Interviewer: The target is a bacterial transcriptional regulator of the Rrf2 family: MILSRASEYAIRAMVYMAGREENGPVQLKEIAESENIPFHFLAKTMQVLTRIRLVKSFRGPHGGFMLMKPAREIYLYEIVNAFDAINQWDTTCVLGINPCSDDVICPLHDDWKPIREGIYELFKTRNLEGLVGRLEEKRQKLRELGLTG

The starting design is a 74-residue minibinder: SAREKMRKEMEKIYAKESKKLTKEDRKIARKFMKAAEENDQNEMFHAMLEAKSPEIQEAIDLLAEVYEKYQNEL

Co-folded model of the target and the binder:
């Protein structure tokens, strides 16, 4: 897949929180259990998200995590870039002979460029609010078909 | 018990890693270990946030791996 496990888990964790914005802070354990994410991996993922101010954490028995801004204002690009540095694809060679630019191309440069821009377009135009509910719809359909997600 | 086994493994890691830690970082490691014994993931996370140096970050990573091994039995 083009997304790392960290980006995948970050998106799933944040969509989980987005669906519960009105309920106050969400416990780390609740996210880990509901999304089936190992504690250590989720904690490291949430540490990054806290550091870049996409989530905030609260101490104490009523603590947990909340989104730093409304789900409709958080785009997939912000999350994916934090873990996979996709902003660097502009100068990264598909064949690993870095750098690639319009002046110094590899055999795949011209084919890759529009694909990269399409991926950027996807992540820059999709926010968390648009994903809330749709992931649960998918999981429900998988359960109905006897498939595992 | 799983809690006792986890504590013993964490103490073994702490004994080895504490040699590299400052007095302040040892406090952070102990906060994490106490929170783990209490199965309080939120407090474990906050201890992780306090861990600024590579040495305490490595120590916390090792302790977290032990917690993960036992967490479903706590």
């Amino acid at each position: 897949m083009i997304l790392s496990r960290a980006s995948e888990y970050a998106i799933r964790a944040m969509v989980y929180m987005a669906g519960r914005e009105e309920n106050g802070p969400v416990q780390l354990k609740e996210i880990a259990e509901s999304e089936n994410i190992p504690f250590h991996f989720l904690a490291k993922t949430m540490q990054v998200l806290t550091r870049i101010r996409l989530v905030k954490s609260f101490r104490g028995p009523h603590g947990g995590f909340m989104l730093m801004k409304p789900a409709r204002e958080i785009y997939l690009y912000e999350i994916v870039n934090a873990f996979d540095a996709i902003n660097q694809w502009d100068t990264t060679c598909v064949l690993g002979i870095n750098p690639c630019s319009d002046d110094v191309i590899c055999p795949l440069h011209d084919d890759w460029k529009p694909i990269r821009e399409g991926i950027y377009e996807l992540f820059k135009t999709r926010n968390l609010e648009g994903l809330v509910g749709r992931l649960e719809e998918k999981r429900q359909k998988l359960r109905e078909l006897g498939l595992t997600g | 018990s799983a809690r006792e086994k986890m504590r013993k493994e964490m103490e073994k890691i702490y004994a080895k890693e504490s040699k590299k830690l400052t007095k302040e970082d040892r406090k952070i490691a102990r906060k994490f270990m106490k929170a783990a014994e209490e199965n309080d993931q939120n407090e474990m996370f906050h201890a992780m946030l306090e861990a600024k140096s590579p040495e305490i970050q490595e120590a916390i990573d090792l302790l977290a791996e032990v917690y993960e091994k036992y967490q479903n039995e706590l």

Where do they meet?

Designer: The binder's third and fourth helices lie across a target surface that includes helical residues Leu28, Phe39, His40, Lys44 and Gln47, strand residues Ser57 and Phe65, and loop residues Pro38 and Arg59. All structures and binding outcomes here are computed predictions, not measurements.

Interviewer: Binder Glu68, in the fourth helix, rests against target Pro38. What's the likely effect of Glu68 to Pro?

Designer: Likely a loss in binding. Proline makes no lasting target contact and, lacking a backbone NH, probably disturbs the helix. The starting design remains the running best.

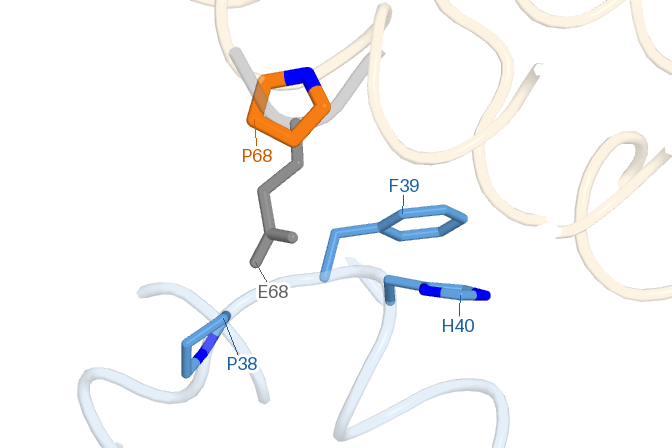
Glu68 to Pro near target Pro38, Phe39 and His40, with the old side chain gray, the new one orange and target residues blue. The close-ups each come from a single predicted structure, whose polar contacts are dashed; the text counts only contacts that most of the models share.

Interviewer: Gln41, in the third helix, lies against target Leu28, Lys29 and Phe39 and hydrogen-bonds to the Lys29 backbone. Assume Gln41 to Ile were introduced. Is binding predicted to drop?

Designer: Yes, predicted to drop sharply. Isoleucine touches the same three residues but loses the hydrogen bond. Its branched, nonpolar shape may suit this partly polar spot poorly.

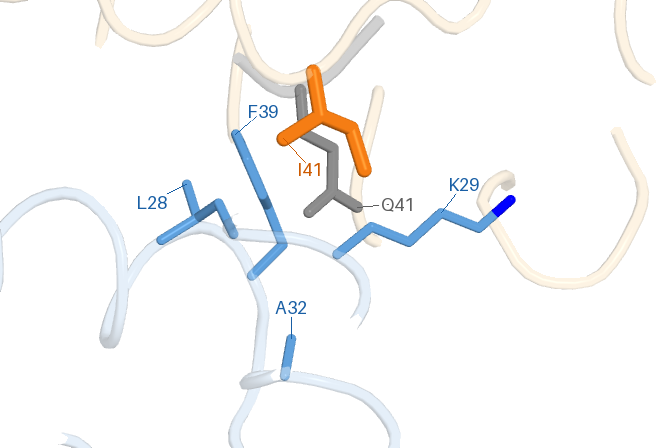
Gln41 to Ile beside target Leu28, Lys29 and Phe39.

Interviewer: Neighboring Asn42 hydrogen-bonds to the backbone of target Phe58. Would Asn42 to Thr be considered affinity-maturing?

Designer: No, it erodes predicted affinity. Threonine only grazes target Phe58 and Arg59, although binder Leu49 gains contact with target Gln47. The asparagine amide probably reaches partners that a shorter hydroxyl cannot.

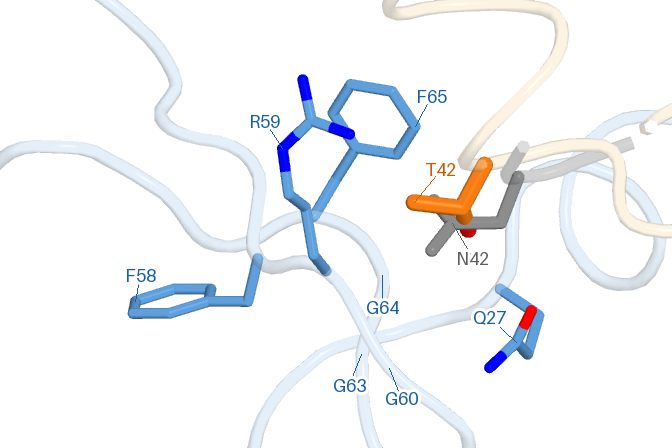
Asn42 to Thr near target Gln27, Phe58 and Arg59.

Interviewer: Glu43, in the third helix, forms a salt bridge with target Arg59, while Gln71, in the fourth, brushes target Phe39. What's the likely effect of Glu43 to Val with Gln71 to Leu?

Designer: Likely a large loss, with no reliable placement of the binder. Removing a charge partner for Arg59 could contribute, but the substitutions can't be judged separately.

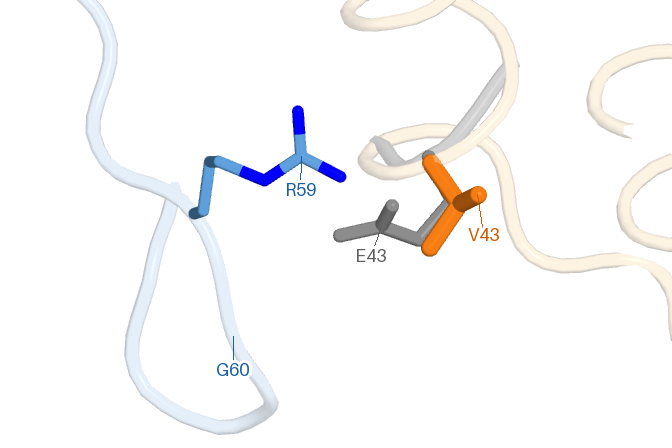
Glu43 to Val near target Arg59 and Gly60, with the variant laid onto the earlier design's pose.

Interviewer: Return to Glu68, against target Pro38. Assume Glu68 to Asp were introduced. Is binding predicted to drop?

Designer: No, it's predicted to rise, and this becomes the running best. Aspartate contacts target Pro38 and Phe39 and hydrogen-bonds to the backbone of Phe39 and His40. The shorter carboxylate probably caps the exposed NH groups at the start of that target helix.

Elsewhere, binder Phe32 meets target Phe39, and Asn42 trades its bond to target Phe58 for bonds to Gln27 and the Leu28 backbone. Binder Gln41 loses its bond to target Lys29, so that bond alone may not explain the isoleucine result.

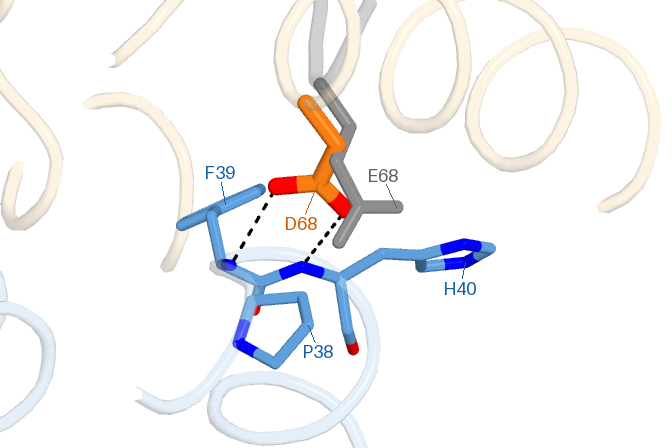
Glu68 to Asp beside target Pro38, Phe39 and His40.

Interviewer: Met48, in the third helix, now nestles against target Phe39, Ala43, Lys44 and Gln47, and Asp68 holds those backbone bonds. Would Met48 to Pro with Asp68 to Gln mature affinity?

Designer: No, predicted affinity erodes badly. Proline merely skims target Gln47, and glutamine keeps only the His40 backbone bond. Binder Asn42 shifts back toward target Phe58. Lost packing, a strained helix and a weaker cap could all contribute.

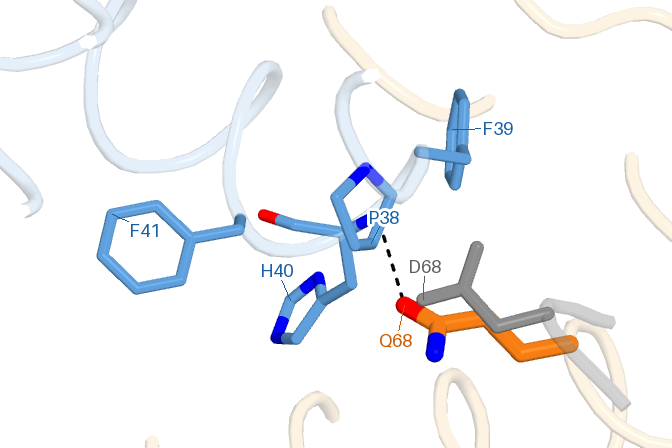
Asp68 to Gln near target Pro38, Phe39 and His40.

Interviewer: Further along the third helix, Leu49 lightly touches target Gln47 and Ser57, and Glu50 pairs with target Arg59. What's the likely effect of Leu49 to Ile with Glu50 to Arg?

Designer: Likely a severe loss, and no dependable bound arrangement emerges. Putting a positive charge opposite Arg59 is a plausible cause, though the isoleucine may share responsibility.

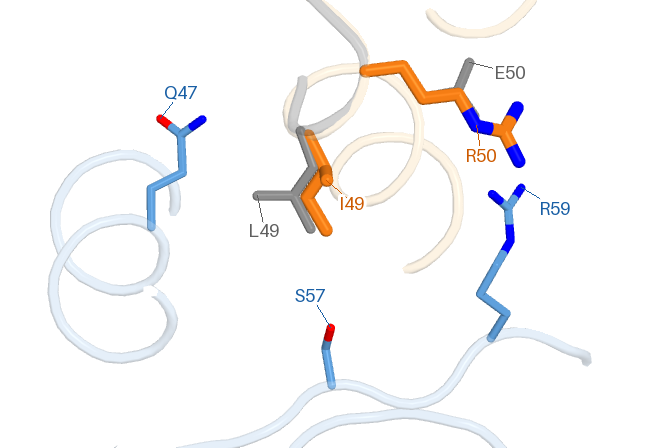
Leu49 to Ile and Glu50 to Arg near target Gln47, Ser57 and Arg59, with the variant laid onto the earlier design's pose.

Interviewer: Take Glu50 alone, with its salt bridge to target Arg59. Assume Glu50 to Asp were introduced. Is binding predicted to drop?

Designer: No, it's predicted to rise, so Asp50 joins Asp68 in the running best. The salt bridge persists and the contacts don't explain the gain. A shorter side chain might sacrifice less freedom on pairing.

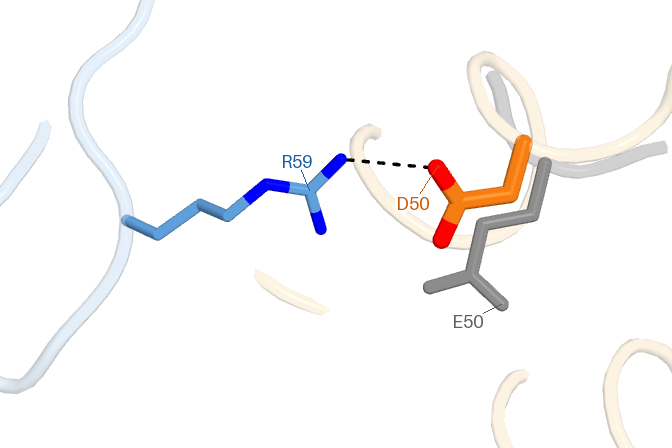
Glu50 to Asp beside target Arg59.

Interviewer: Gln41 lies against target Leu28, Lys29 and Phe39. One turn along, Phe45 sits among target Leu28, Ala43, Met46, Gln47, Ser57 and Phe65. Would Gln41 to Arg with Phe45 to Val mature affinity?

Designer: No, predicted affinity falls steeply and the binder's position becomes uncertain. Valine would probably underfill that largely hydrophobic pocket, and arginine could repel target Lys29. Neither effect is isolated.

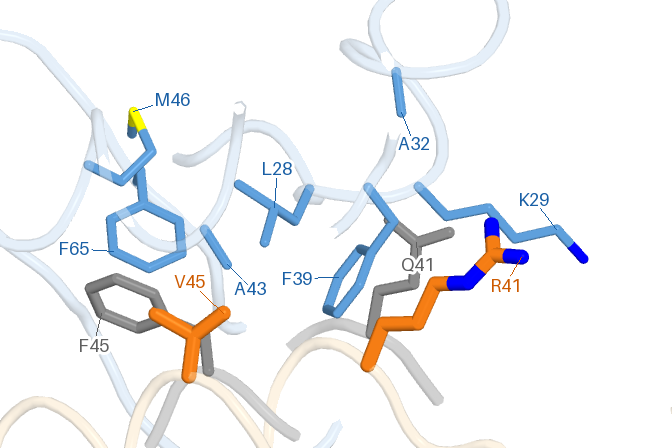
Phe45 to Val and Gln41 to Arg near target Leu28, Lys29, Phe39, Met46 and Phe65.

Interviewer: Asp68 touches target Pro38, Phe39 and His40, bonding to the backbone of the last two. What's the likely effect of Asp68 to Lys?

Designer: Likely a large loss. Lysine finds no stable partner, and binder Asn42 and Glu65 lose their bonds to target Gln27 and His40, respectively. Lysine's positive tip can't accept hydrogen bonds from backbone NH groups, which fits the capping explanation.

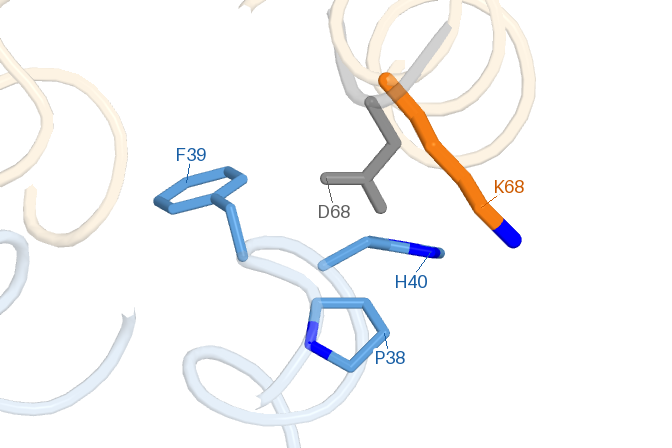
Asp68 to Lys near target Pro38, Phe39 and His40.

Interviewer: Ala64, in the fourth helix, sits against target Phe39 and His40. Assume Ala64 to Asp were introduced. Is binding predicted to drop?

Designer: Yes, predicted to drop heavily, leaving no trustworthy model of the complex. The space probably suits a methyl group better than a larger, charged side chain that must shed water.

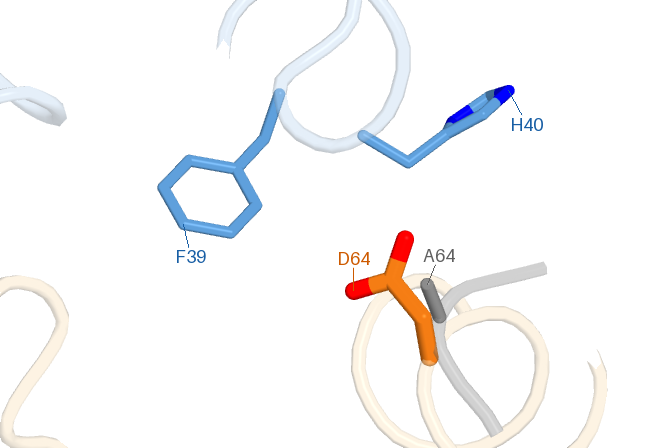
Ala64 to Asp beside target Phe39 and His40.

Interviewer: Asn42 now touches target Gln27 and hydrogen-bonds to it and to the Leu28 backbone. Would Asn42 to Asp mature affinity?

Designer: No, it greatly erodes predicted affinity. Aspartate keeps the Leu28 bond and still touches Gln27 but no longer bonds to it, and binder Glu65 loses target His40. Together with the threonine result, this suggests a need for a neutral amide that both donates and accepts hydrogen bonds.

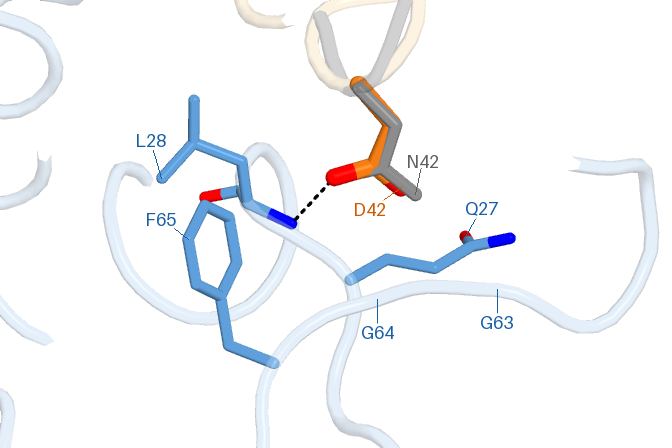
Asn42 to Asp near target Gln27 and Leu28.

Interviewer: Phe45 fills the pocket by target Met46 and Phe65. Asp61, in the fourth helix, hydrogen-bonds to target His40 and pairs with Lys44. What's the likely effect of Phe45 to Leu with Asp61 to Val?

Designer: Likely a major loss. Leucine keeps the pocket contacts except target Ser57, while valine has no persistent contact. Binder Met48 also loses target Phe39 and Lys44. The missing polar bonds may matter, but so may the smaller pocket residue.

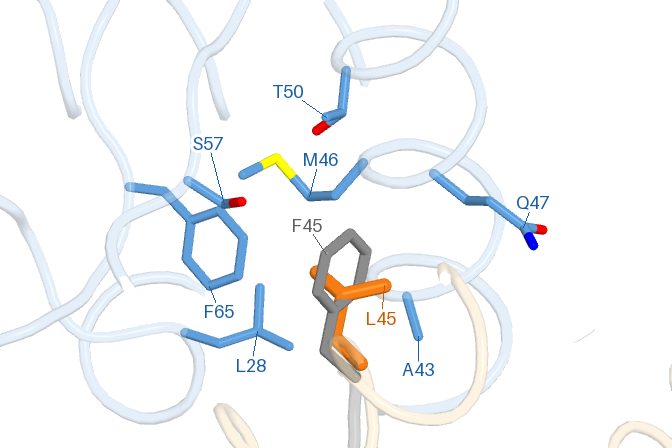
Phe45 to Leu among target Leu28, Ala43, Met46, Gln47, Ser57 and Phe65.

Interviewer: Consider Asp61 alone, bonded to target His40 and Lys44. Assume Asp61 to Pro were introduced. Is binding predicted to drop?

Designer: Yes, predicted to drop. Proline holds neither partner, binder Met48 loses target Lys44, and binder Glu65 loses target His40. The carboxylate probably organizes this patch, though proline could also distort the helix.

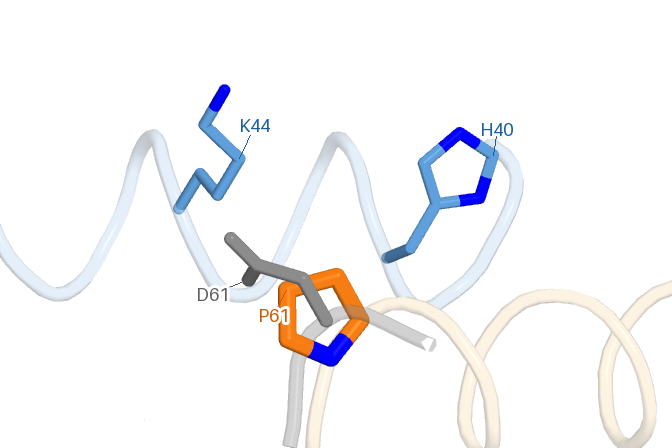
Asp61 to Pro near target His40 and Lys44.

Interviewer: Leu49 makes only glancing contact with target Gln47 and Ser57. Glu65, in the fourth helix, touches and hydrogen-bonds to target His40. Would Leu49 to Glu with Glu65 to Asp mature affinity?

Designer: Yes, it matures predicted affinity, and both enter the running best. Glu49 hydrogen-bonds to target Gln47, while Asp65 keeps the His40 bond with less packing. A polar partner plausibly suits Gln47 better than leucine, but the gain belongs to the pair.

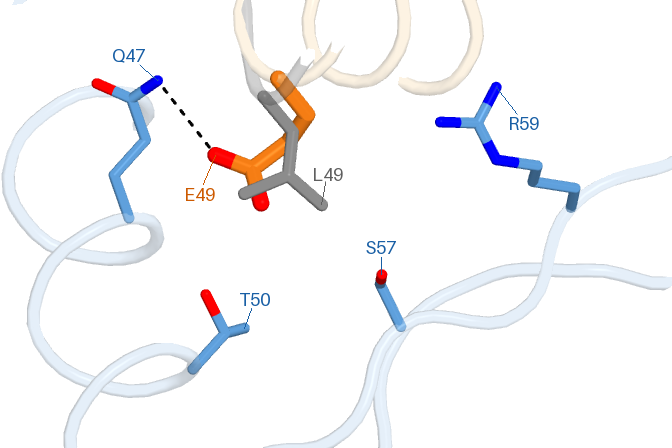
Leu49 to Glu near target Gln47, Thr50, Ser57 and Arg59.

Interviewer: Ala64 still lies against target Phe39 and His40. What's the likely effect of Ala64 to Arg?

Designer: Likely a large loss. Arginine touches both but brings positive charge near target Lys44, and binder Asp61 and Asp65 lose their bonds to His40. Since aspartate also fares poorly here, crowding probably matters beyond the sign of the charge.

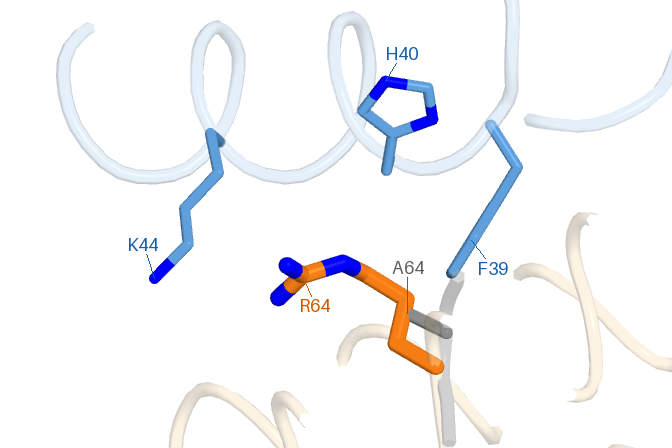
Ala64 to Arg near target Phe39, His40 and Lys44.

Interviewer: Gln71 now hydrogen-bonds to the backbone of target Phe39. Assume Gln71 to His were introduced. Is binding predicted to drop?

Designer: No, it's predicted to stay about level, so Gln71 stays. Histidine makes no consistent contact, and binder Asp68 loses its packing against target His40. The Gln71 bond, at the interface's edge, apparently adds little.

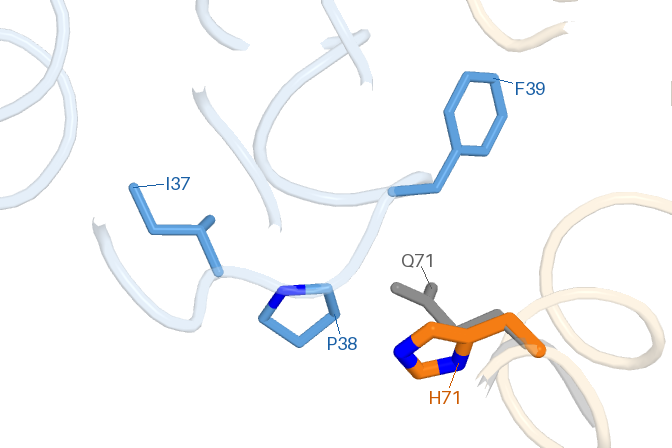
Gln71 to His near target Ile37, Pro38 and Phe39.

Interviewer: His46, in the third helix, leans on target Arg59 and hydrogen-bonds to the Phe58 backbone. Would His46 to Tyr mature affinity?

Designer: No, predicted affinity stays essentially flat, and His46 is kept. Tyrosine preserves both interactions and adds contact with target Ser57, suggesting either polar ring can serve.

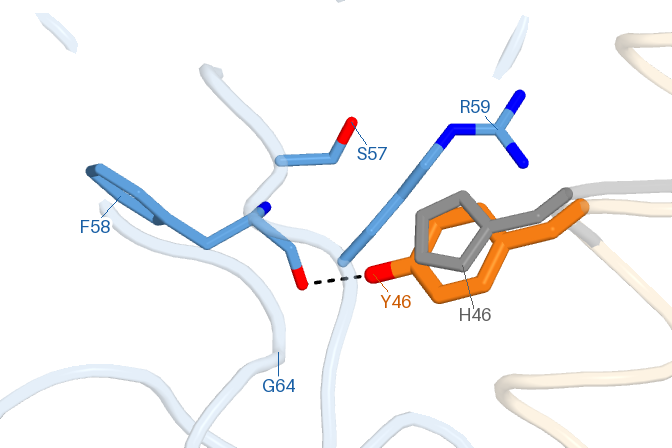
His46 to Tyr beside target Ser57, Phe58 and Arg59.

Interviewer: Which design is best overall?

Designer: The one carrying Leu49 to Glu, Glu50 to Asp, Glu65 to Asp and Glu68 to Asp. It is predicted to bind far better than the start, with a confidently modelled interface.

Its sequence is: SAREKMRKEMEKIYAKESKKLTKEDRKIARKFMKAAEENDQNEMFHAMEDAKSPEIQEAIDLLADVYDKYQNEL

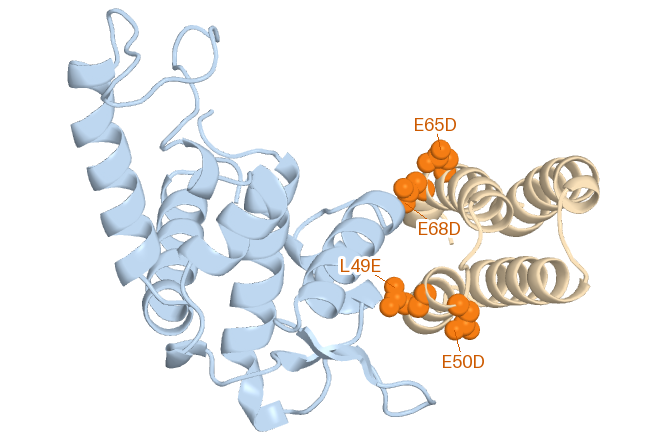
The final complex, with the target pale blue, the binder pale orange and side chains that differ from the start as orange spheres.

Interviewer: What does this target want from a binder?

Designer: The predictions favor a hydrophobic center bordered by precisely placed polar groups. Binder Phe45 fills the pocket by target Leu28, Met46 and Phe65, and Met48 covers target Phe39 and Ala43, though both are changed only in paired substitutions. Small Ala64 fits against target Phe39 and His40, and the neutral amides of Gln41 and Asn42 suit the stretch from target Gln27 to Lys29.

Around these, the predictions favor acids: Asp68 at the backbone of target Phe39 and His40, Asp61 by target His40 and Lys44, and Asp50 opposite target Arg59. Glu49 and Asp65 are favored as a pair. Binder positions 46 and 71 show some tolerance. The changes to avoid, by these predictions, are prolines in the contact helices, positive charge at binder positions 64 and 68 and probably 50, bulk at 64, and acids at 42 or 64.